# Reshaping a minibinder against a Rhizophagus Myb-type protein

The binder covered a mixed surface of aromatic rings, charged side chains and a short glycine-containing loop on an HTH myb-type domain-containing protein from Rhizophagus. All structures and binding effects described here were computed, not measured.

Target sequence, possibly one domain of the protein: MKKIERRNNINKTINSDDKKIIINYMKEWNKRGKNPKNPFVQLSKQLKNRYEPKAICNYWWNMLDPHLDHEPFTRDEKEYIYKWVENHQKSNGGNIQWKFLQPEIEKEFGKFRSLNGLKNIWNVKKRQLERTIKDEESKN

Starting 69-residue binder: QSFREWAREQARKYVEGYMAYYERRYGRGEDYDAVYRRLEKALSRAAKKAKDPKELYRLFDEVIDALDQ

Computed backbone of the complex, before any changes:
């Protein structure tokens, strides 16, 4: 059984008109004092349900929010993330709540980083560690 | 420190962490206190129910996912 997906990646499929609609709606939402509480449900309806509310939500907070810093992560930020994850895993039994790191790293470095950006820094490090372990095991 | 005491501490940390995330995105709008109370109550119930850390974090993640609706 194979799901028909991958085309639900809003970042790759969205046209420029729909992107403008999202940006304009969110600007007005901020001006209105952030009402309604869940803007992405209303935004999905305005876009004729071409995209699920959660997909629009993730797109806005990971890509479109003008507060996002899109520059490469610095070495100091990366080391902070590694240390934070190690401490978090010791405390939380292995699950990583990236929502908690986002405000902490902004407080530490003054940069608002996306959740996906944070996850990617760790995923790259994790893959490097896994390759190192596998290489050591294969020498036996 | 007992598992139950540790679980309650984790619940408190989750409330603080999520509400910092929530405030950053949505501010202290009209429903901030309602979200705080709903989260605190749900995580407290999960902390009383869970038998081990794996179940605790699974239940906590379910609570967080429900709030993201």
């Amino acid at each position: 059984m194979k799901k028909i997906e991958r085309r639900n990646n809003i970042n790759k499929t969205i046209n420029s008109d729909d992107k403008k609609i999202i940006i304009n709606y969110m600007k007005e939402w901020n001006k209105r004092g952030k009402n309604p509480k869940n803007p992405f449900v209303q935004l999905s309806k305005q876009l004729k349900n071409r995209y699920e509310p959660k997909a629009i939500c993730n797109y806005w907070w990971n890509m479109l929010d003008p507060h996002l810093d899109h520059e490469p992560f610095t070495r100091d930020e990366k080391e902070y993330i590694y240390k934070w994850v190690e401490n978090h895993q010791k405390s939380n039994g292995g699950n990583i709540q990236w929502k908690f790191l986002q405000p902490e790293i902004e407080k530490e470095f003054g940069k608002f980083r996306s959740l996906n950006g944070l996850k990617n820094i760790w995923n790259v490090k994790k893959r490097q560690l896994e390759r190192t372990i596998k290489d050591e095991e294969s020498k036996n | 420190q007992s598992f139950r005491e540790w679980a309650r501490e984790q619940a408190r940390k989750y409330v603080e962490g999520y509400m910092a995330y929530y405030e950053r995105r949505y501010g202290r709008g009209e429903d901030y206190d309602a979200v705080y109370r709903r989260l605190e109550k749900a995580l407290s119930r999960a902390a009383k129910k869970a038998k081990d850390p794996k179940e605790l974090y699974r239940l906590f993640d379910e609570v967080i996912d429900a709030l993201d609706q």

The binder's first helix lay against target Q97, K99, F100, P103 and E106, with its far end reaching W29 and W61. Its third helix met the target loop around N92. Each step applied one or more binder swaps to the current lead, the best design up to that point.

## Step 1: R25Q, Y26Q, E30T

Binder R25 hydrogen-bonded with target K34 through a backbone atom and leaned on target W61. Y26 lay against both tryptophans, W29 and W61 of the target, while E30 had no steady partner.

The modelled interaction got much weaker, and no reliable binding arrangement emerged. Glutamines may have been poor cover for the tryptophan rings.

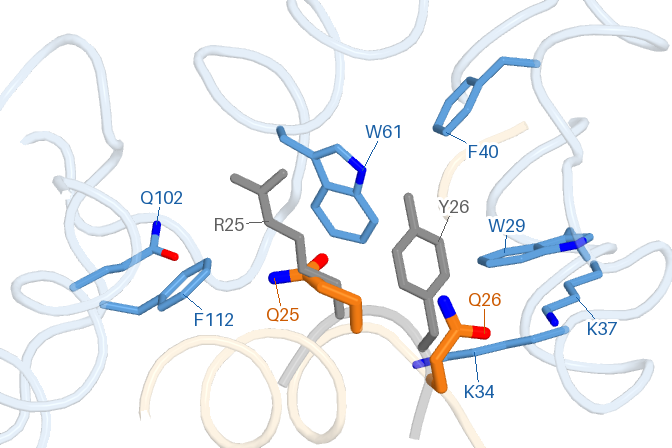
R25Q and Y26Q near target W29, K34 and W61, with old side chains gray, new ones orange and target residues blue. The close-ups each come from a single predicted structure, whose polar contacts are dashed; the text goes by what most predictions agree on, which may be fewer bonds.

## Step 2: Y14T, A20Y, G27W

Binder Y14 rested on target Q97 and F100, A20 met target P103, and G27 grazed target K34.

Predicted binding was far weaker, with the binder's placement uncertain. Removing one ring and adding two bulky ones offered several possible causes, which this step could not separate.

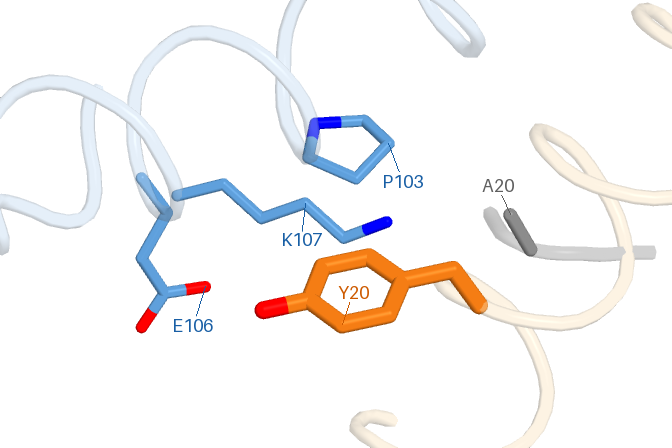
A20Y beside target P103, E106 and K107.

## Step 3: Y21K

Binder Y21 lay against target K99.

This single swap was greatly inferior by the score and yielded no trustworthy complex. A tyrosine ring can cradle a lysine's hydrocarbon stem; the replacement probably lost that fit and brought two positive charges together.

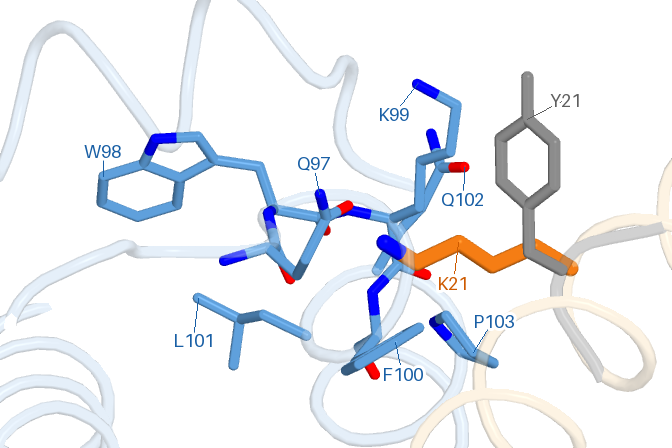
Y21K near target K99, with the variant laid onto the earlier design's pose.

## Step 4: R25N, Y26H, Q69G

Binder R25 touched target K34 and W61, Y26 covered the tryptophan pair, and Q69 brushed target N38.

The modelled interaction weakened sharply, leaving the docking unresolved. As in step 1, smaller polar residues at 25 and 26 may have covered too little surface, though neither position was tested alone.

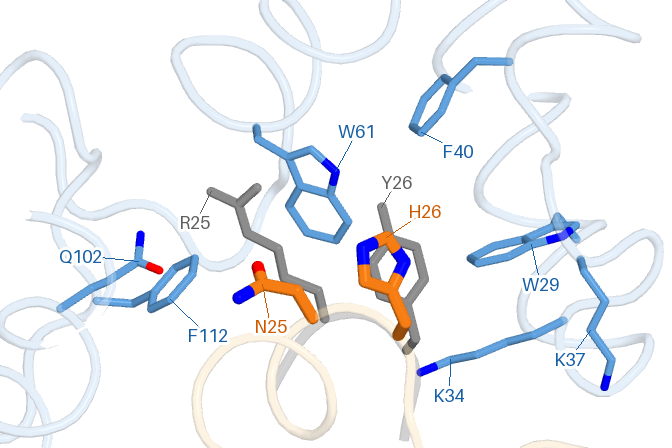
R25N and Y26H near target W29, K34 and W61.

## Step 5: G17Y, E30P, D31A, K51R

Binder G17 only skimmed target K99 and F100, and D31 touched target K37. E30 and K51 lacked steady partners.

Predicted binding was essentially unchanged, so the current lead stayed. Y17 settled on target F100, A31 still met K37, and Y26 gained a hydrogen bond to target W61. Added contacts did not guarantee a net gain.

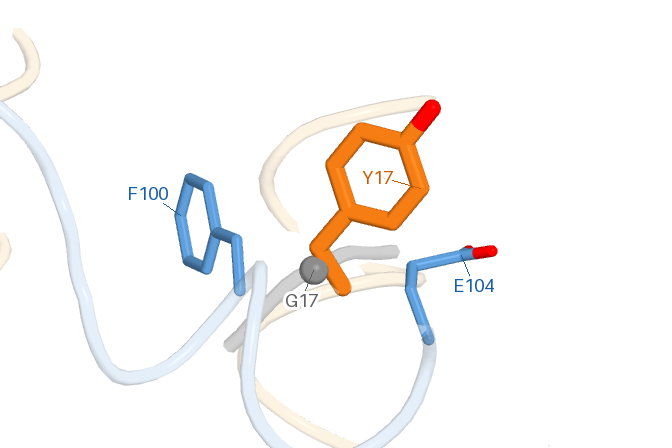
G17Y beside target F100 and E104.

## Step 6: G17F, Y18F, Y57L

Binder G17 skimmed target K99 and F100, and Y18 leaned on K99. Y57 hydrogen-bonded to the backbone of target S91 and N92 and lay against N92 and N95.

The variant was inferior by the score, and the binder shifted. F17 met target P103 and E104, F18 met K99 and F100, and L57 met H88 and N92. Binder A20 lost target P103 and R24 lost its packing on E106, so the move may have cost more than it gained.

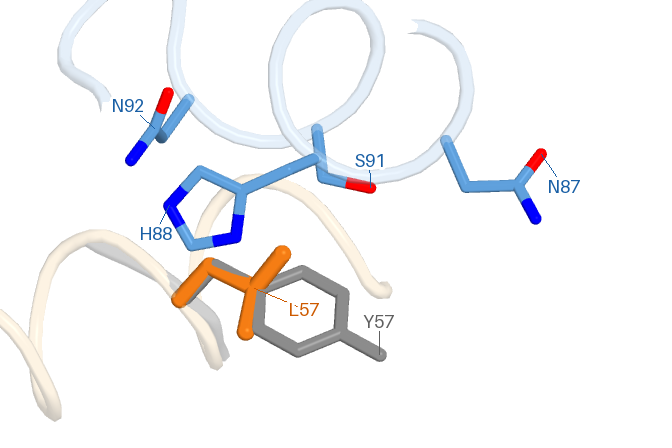
Y57L near target H88, S91 and N92, with the old binder laid onto the new pose.

## Step 7: Y14F, R24K, G27A

Binder Y14 rested on target Q97 and F100. R24 lay across target E106 and F112, forming a salt bridge with E106, and G27 grazed target K34.

Though chemically conservative, these swaps left predicted binding much weaker, with no dependable placement. The lost hydroxyl, the shorter positive side chain or a stiffer loop could each have contributed.

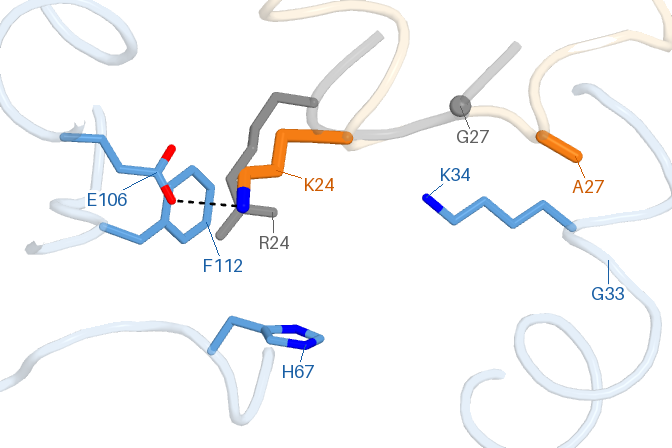
R24K and G27A near target K34, E106 and F112.

## Step 8: A11K

Binder A11, in the first helix, had no steady contact with the target.

The modelled interaction got stronger, and this variant became the current lead. K11 found no steady partner either, so the contacts did not explain the gain.

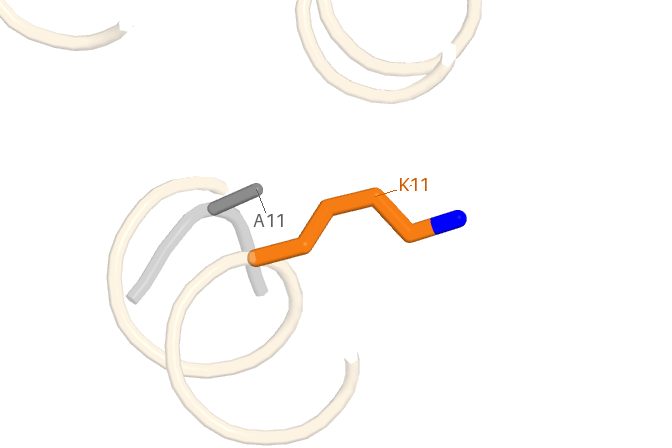
A11K, with no target residue close enough to be drawn.

## Step 9: W6F, Q10V, Y57F, A66S

Binder Y57 now lay against target N92 and G93, hydrogen-bonding to the N92 backbone. W6, Q10 and A66 had no regular partners.

The set was superior by the score and was carried forward. F57 spread over target N92, G93 and G94, F6 brushed S91, and binder R25 gained a hydrogen bond to target Q102. A flat ring apparently suited this loop even without a hydroxyl, though no single swap could be credited.

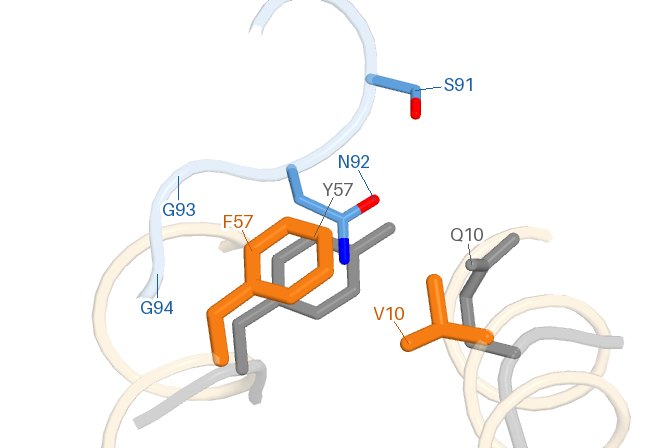
Y57F and Q10V near target S91, N92, G93 and G94.

## Step 10: A20S, R24L, G29I, F57L

Binder A20 met target P103, R24 paired with E106 and touched F112, and F57 covered the N92 loop. G29 had no steady partner.

Predicted binding fell steeply. S20 kept target P103, I29 reached K34, and L24 touched Q102, P103, E106 and F112 but could form no salt bridge. L57 retained only N92. Losing the charge pair and loop coverage plausibly outweighed the new packing.

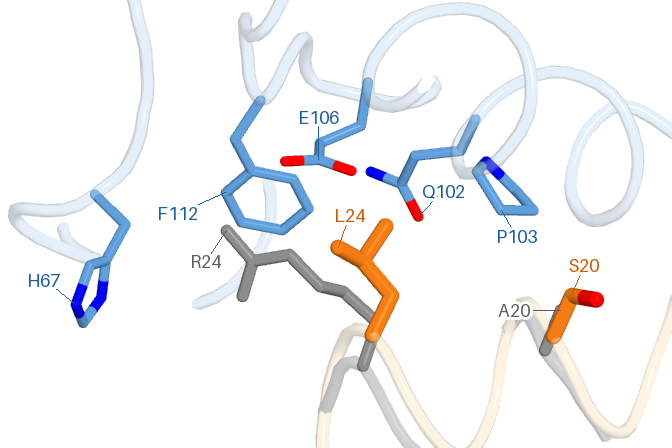
R24L and A20S near target P103, E106 and F112.

## Step 11: Y21K, Y26M, R45E

Binder Y21 leaned on target K99 and Y26 on the tryptophan pair, while R45 had no steady contact.

The modelled interaction was far weaker, with no convincing arrangement. Y21K had done similar damage alone, so little could be learned about the other swaps.

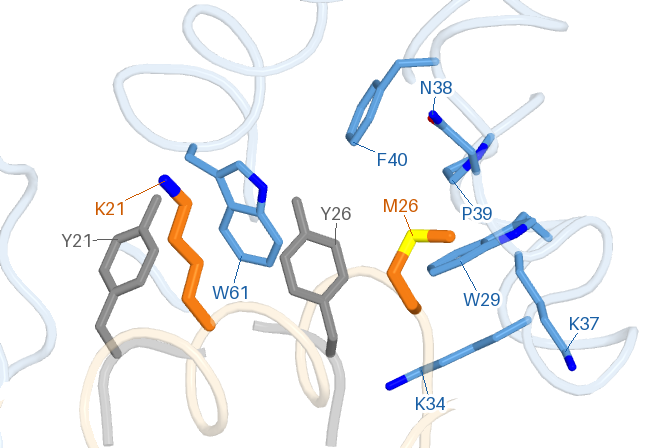
Y26M and Y21K, with target residues including W29 and W61.

## Step 12: A20I, Y26L, F57V, D68P

Binder A20 met target P103, Y26 both tryptophans, and F57 the N92 loop. D68 formed a salt bridge with target K99.

The result was markedly inferior by the score. I20 kept target P103, but L26 touched only W29, V57 only N92, and P68 nothing steadily. The smaller side chains probably left surface uncovered, and proline may have disturbed the helix end as well as removing the charge pair.

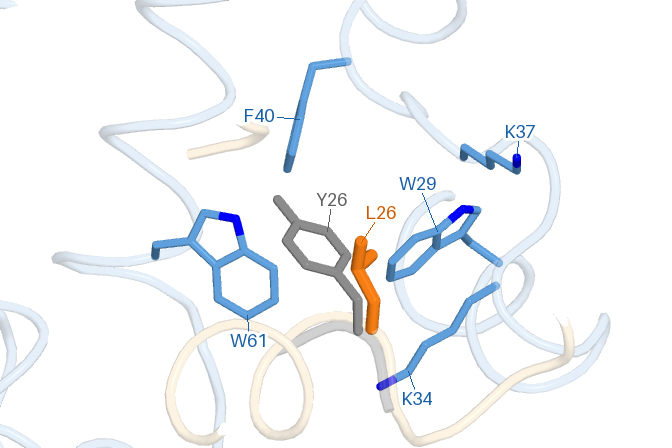
Y26L beside target W29 and W61.

## Step 13: Y14W, D31A, L67M

Binder Y14 rested on target Q97 and F100, D31 now formed a salt bridge with target K37, and L67 had no steady partner.

Predicted binding was stronger, making this the current lead. W14 kept both contacts and added a hydrogen bond to target N92. A31 still touched target K37 without the salt bridge, while F57 lost G94. Tryptophan's broad ring and NH donor offered a plausible explanation, though the three swaps came together.

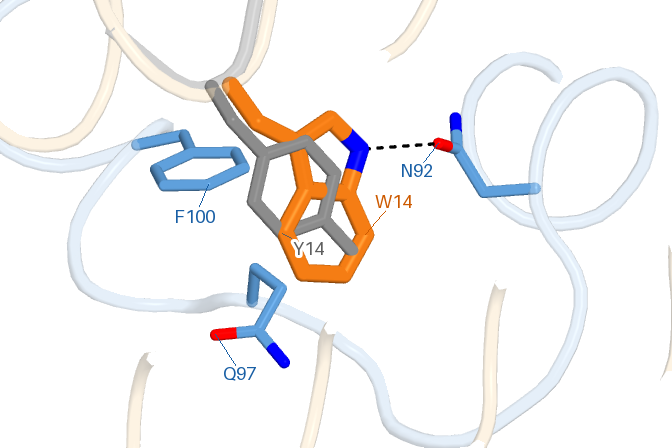
Y14W beside target N92, Q97 and F100.

## Step 14: G27W

Binder G27, in the loop after the first helix, grazed target K34.

The modelled interaction got much weaker. W27 still only brushed target K34, while binder W14 lost its hydrogen bond to N92 and F57 traded G93 for S91. Glycine may have allowed a turn that other residues strain, consistent with steps 2 and 7.

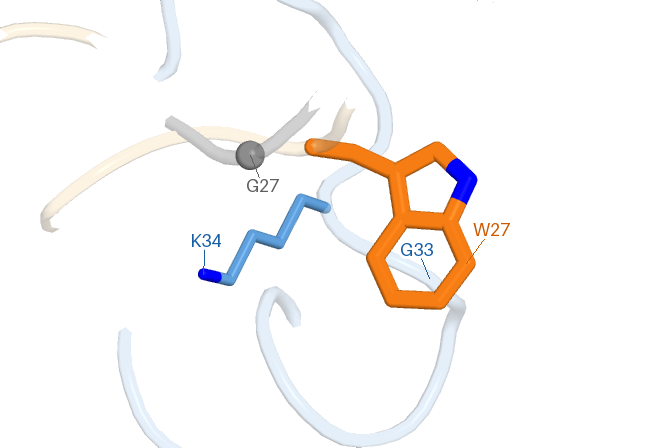
G27W beside target G33 and K34.

## Step 15: F6L, R24N, D68E, Q69Y

Binder F6 brushed target S91 and Q69 brushed K54. R24 and D68 formed salt bridges with target E106 and K99, respectively.

By the score, the variant was far inferior. L6 had no steady partner, N24 hydrogen-bonded to target E106, E68 hydrogen-bonded to N38, and Y69 met N38, F40 and C57. These contacts apparently could not replace both salt bridges and the W14 hydrogen bond, which also vanished.

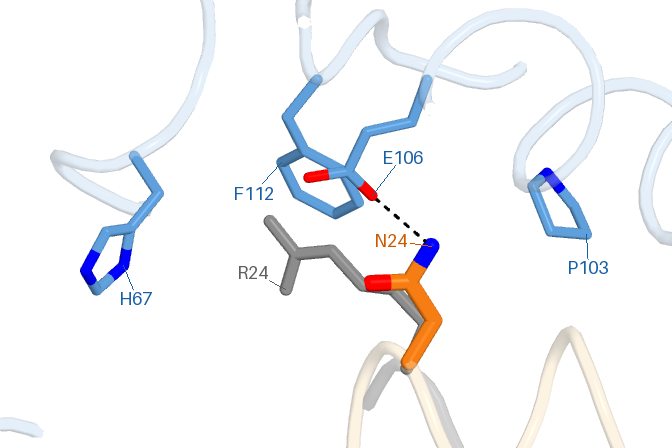
R24N near target E106 and F112.

## Step 16: D61N

Binder D61 lay against target N95 and hydrogen-bonded to its backbone and to Q97.

Predicted binding was weaker. N61 kept the packing and the bond to target Q97 but lost the backbone bond. Aspartate's two accepting oxygens probably served this site better than an amide with only one.

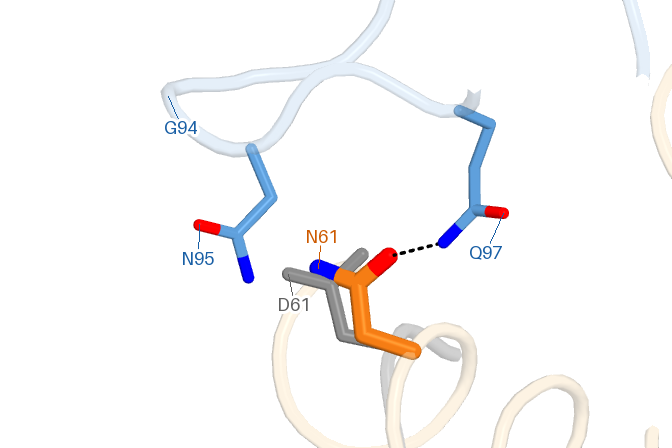
D61N beside target G94, N95 and Q97.

## Step 17: A20M, Y21Q, A31Q

Binder A20, Y21 and A31 touched target P103, K99 and K37, respectively.

The modelled interaction got weaker. Each replacement kept its partner, but binder W14 and R25 lost their hydrogen bonds to target N92 and Q102, and R24 lost packing on E106. The altered side chains may have seated the first helix less snugly.

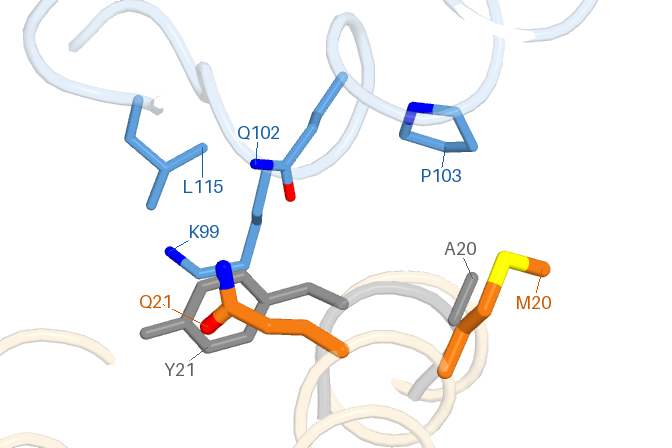
Y21Q and A20M near target K99 and P103.

## Step 18: W14Y, G17A, A31S

Binder W14 bonded to target N92 and rested on Q97 and F100. G17 skimmed target K99 and F100, and A31 touched K37.

This combination proved inferior by the score. Y14 kept target N92 and F100 but lost Q97, A17 met F100, and S31 kept K37. Binder D61 also lost its bond to the N95 backbone. The smaller ring may have filled the site less fully.

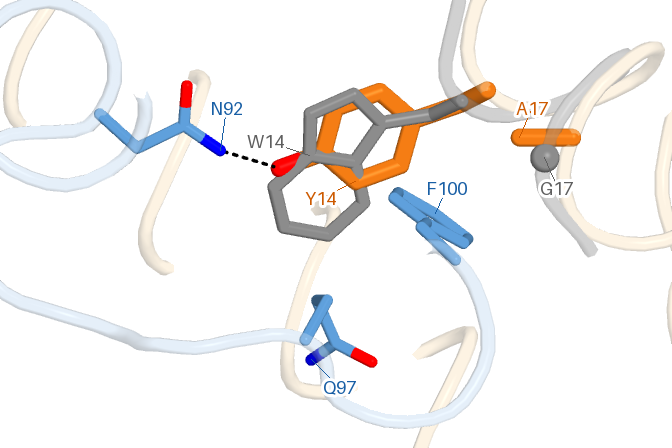
W14Y and G17A near target N92, Q97 and F100.

## Step 19: W14K

Binder W14 spanned target N92, Q97 and F100.

Predicted binding was much weaker. K14 retained only target F100, and binder D61 lost its bond to Q97, although D65 gained one. A narrow, charged chain evidently made a poor substitute for the broad ring.

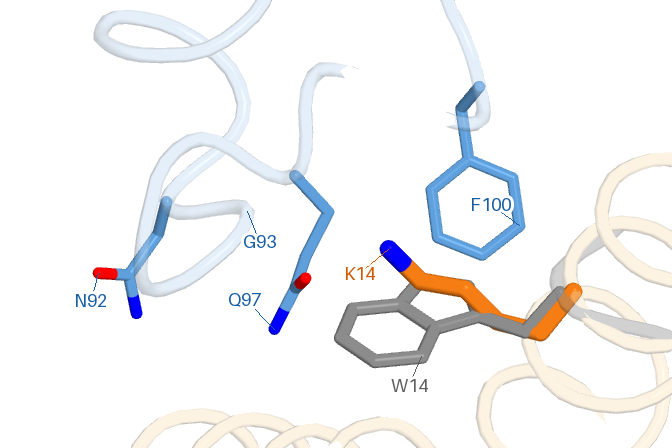
W14K near target N92, Q97 and F100.

## What this target wants from a binder

The best design came from step 13 and carried W6F, Q10V, A11K, Y14W, D31A, Y57F, A66S and L67M. Its predicted binding was far stronger than the start's, with a confidently modelled interface.

Final sequence: QSFREFAREVKRKWVEGYMAYYERRYGRGEAYDAVYRRLEKALSRAAKKAKDPKELFRLFDEVIDSMDQ

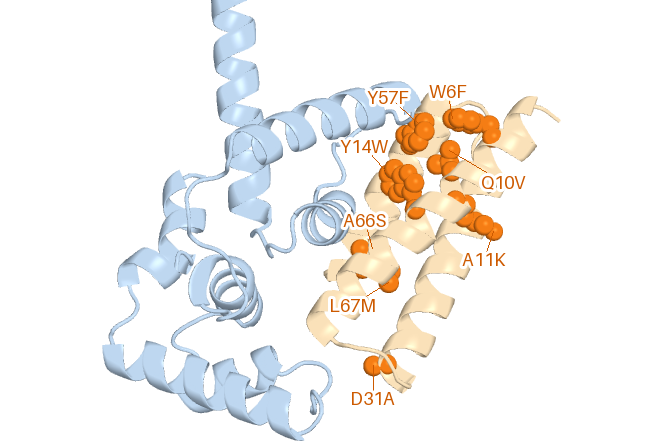
The final complex, with the target pale blue, the binder pale orange and changed side chains as orange spheres.

The predictions favored aromatic binder residues: tryptophan at 14 against target N92, Q97 and F100, tyrosines at 18 and 21 against K99, tyrosine at 26 against W29 and W61, and phenylalanine at 57 on the N92 loop. They also favored binder R24 and D68 opposite target E106 and K99, D61 bonding to N95 and Q97, and R25 reaching K34, W61 and Q102. Binder A20 and I64 supplied hydrophobic packing, and lysine at 11 helped for reasons unknown.

Single swaps argued most directly against lysine at binder positions 14 or 21, tryptophan in place of G27, and asparagine at 61. Combined swaps suggested, less firmly, avoiding non-aromatic residues at 57, replacing Y26, or giving up the salt bridges at 24 and 68.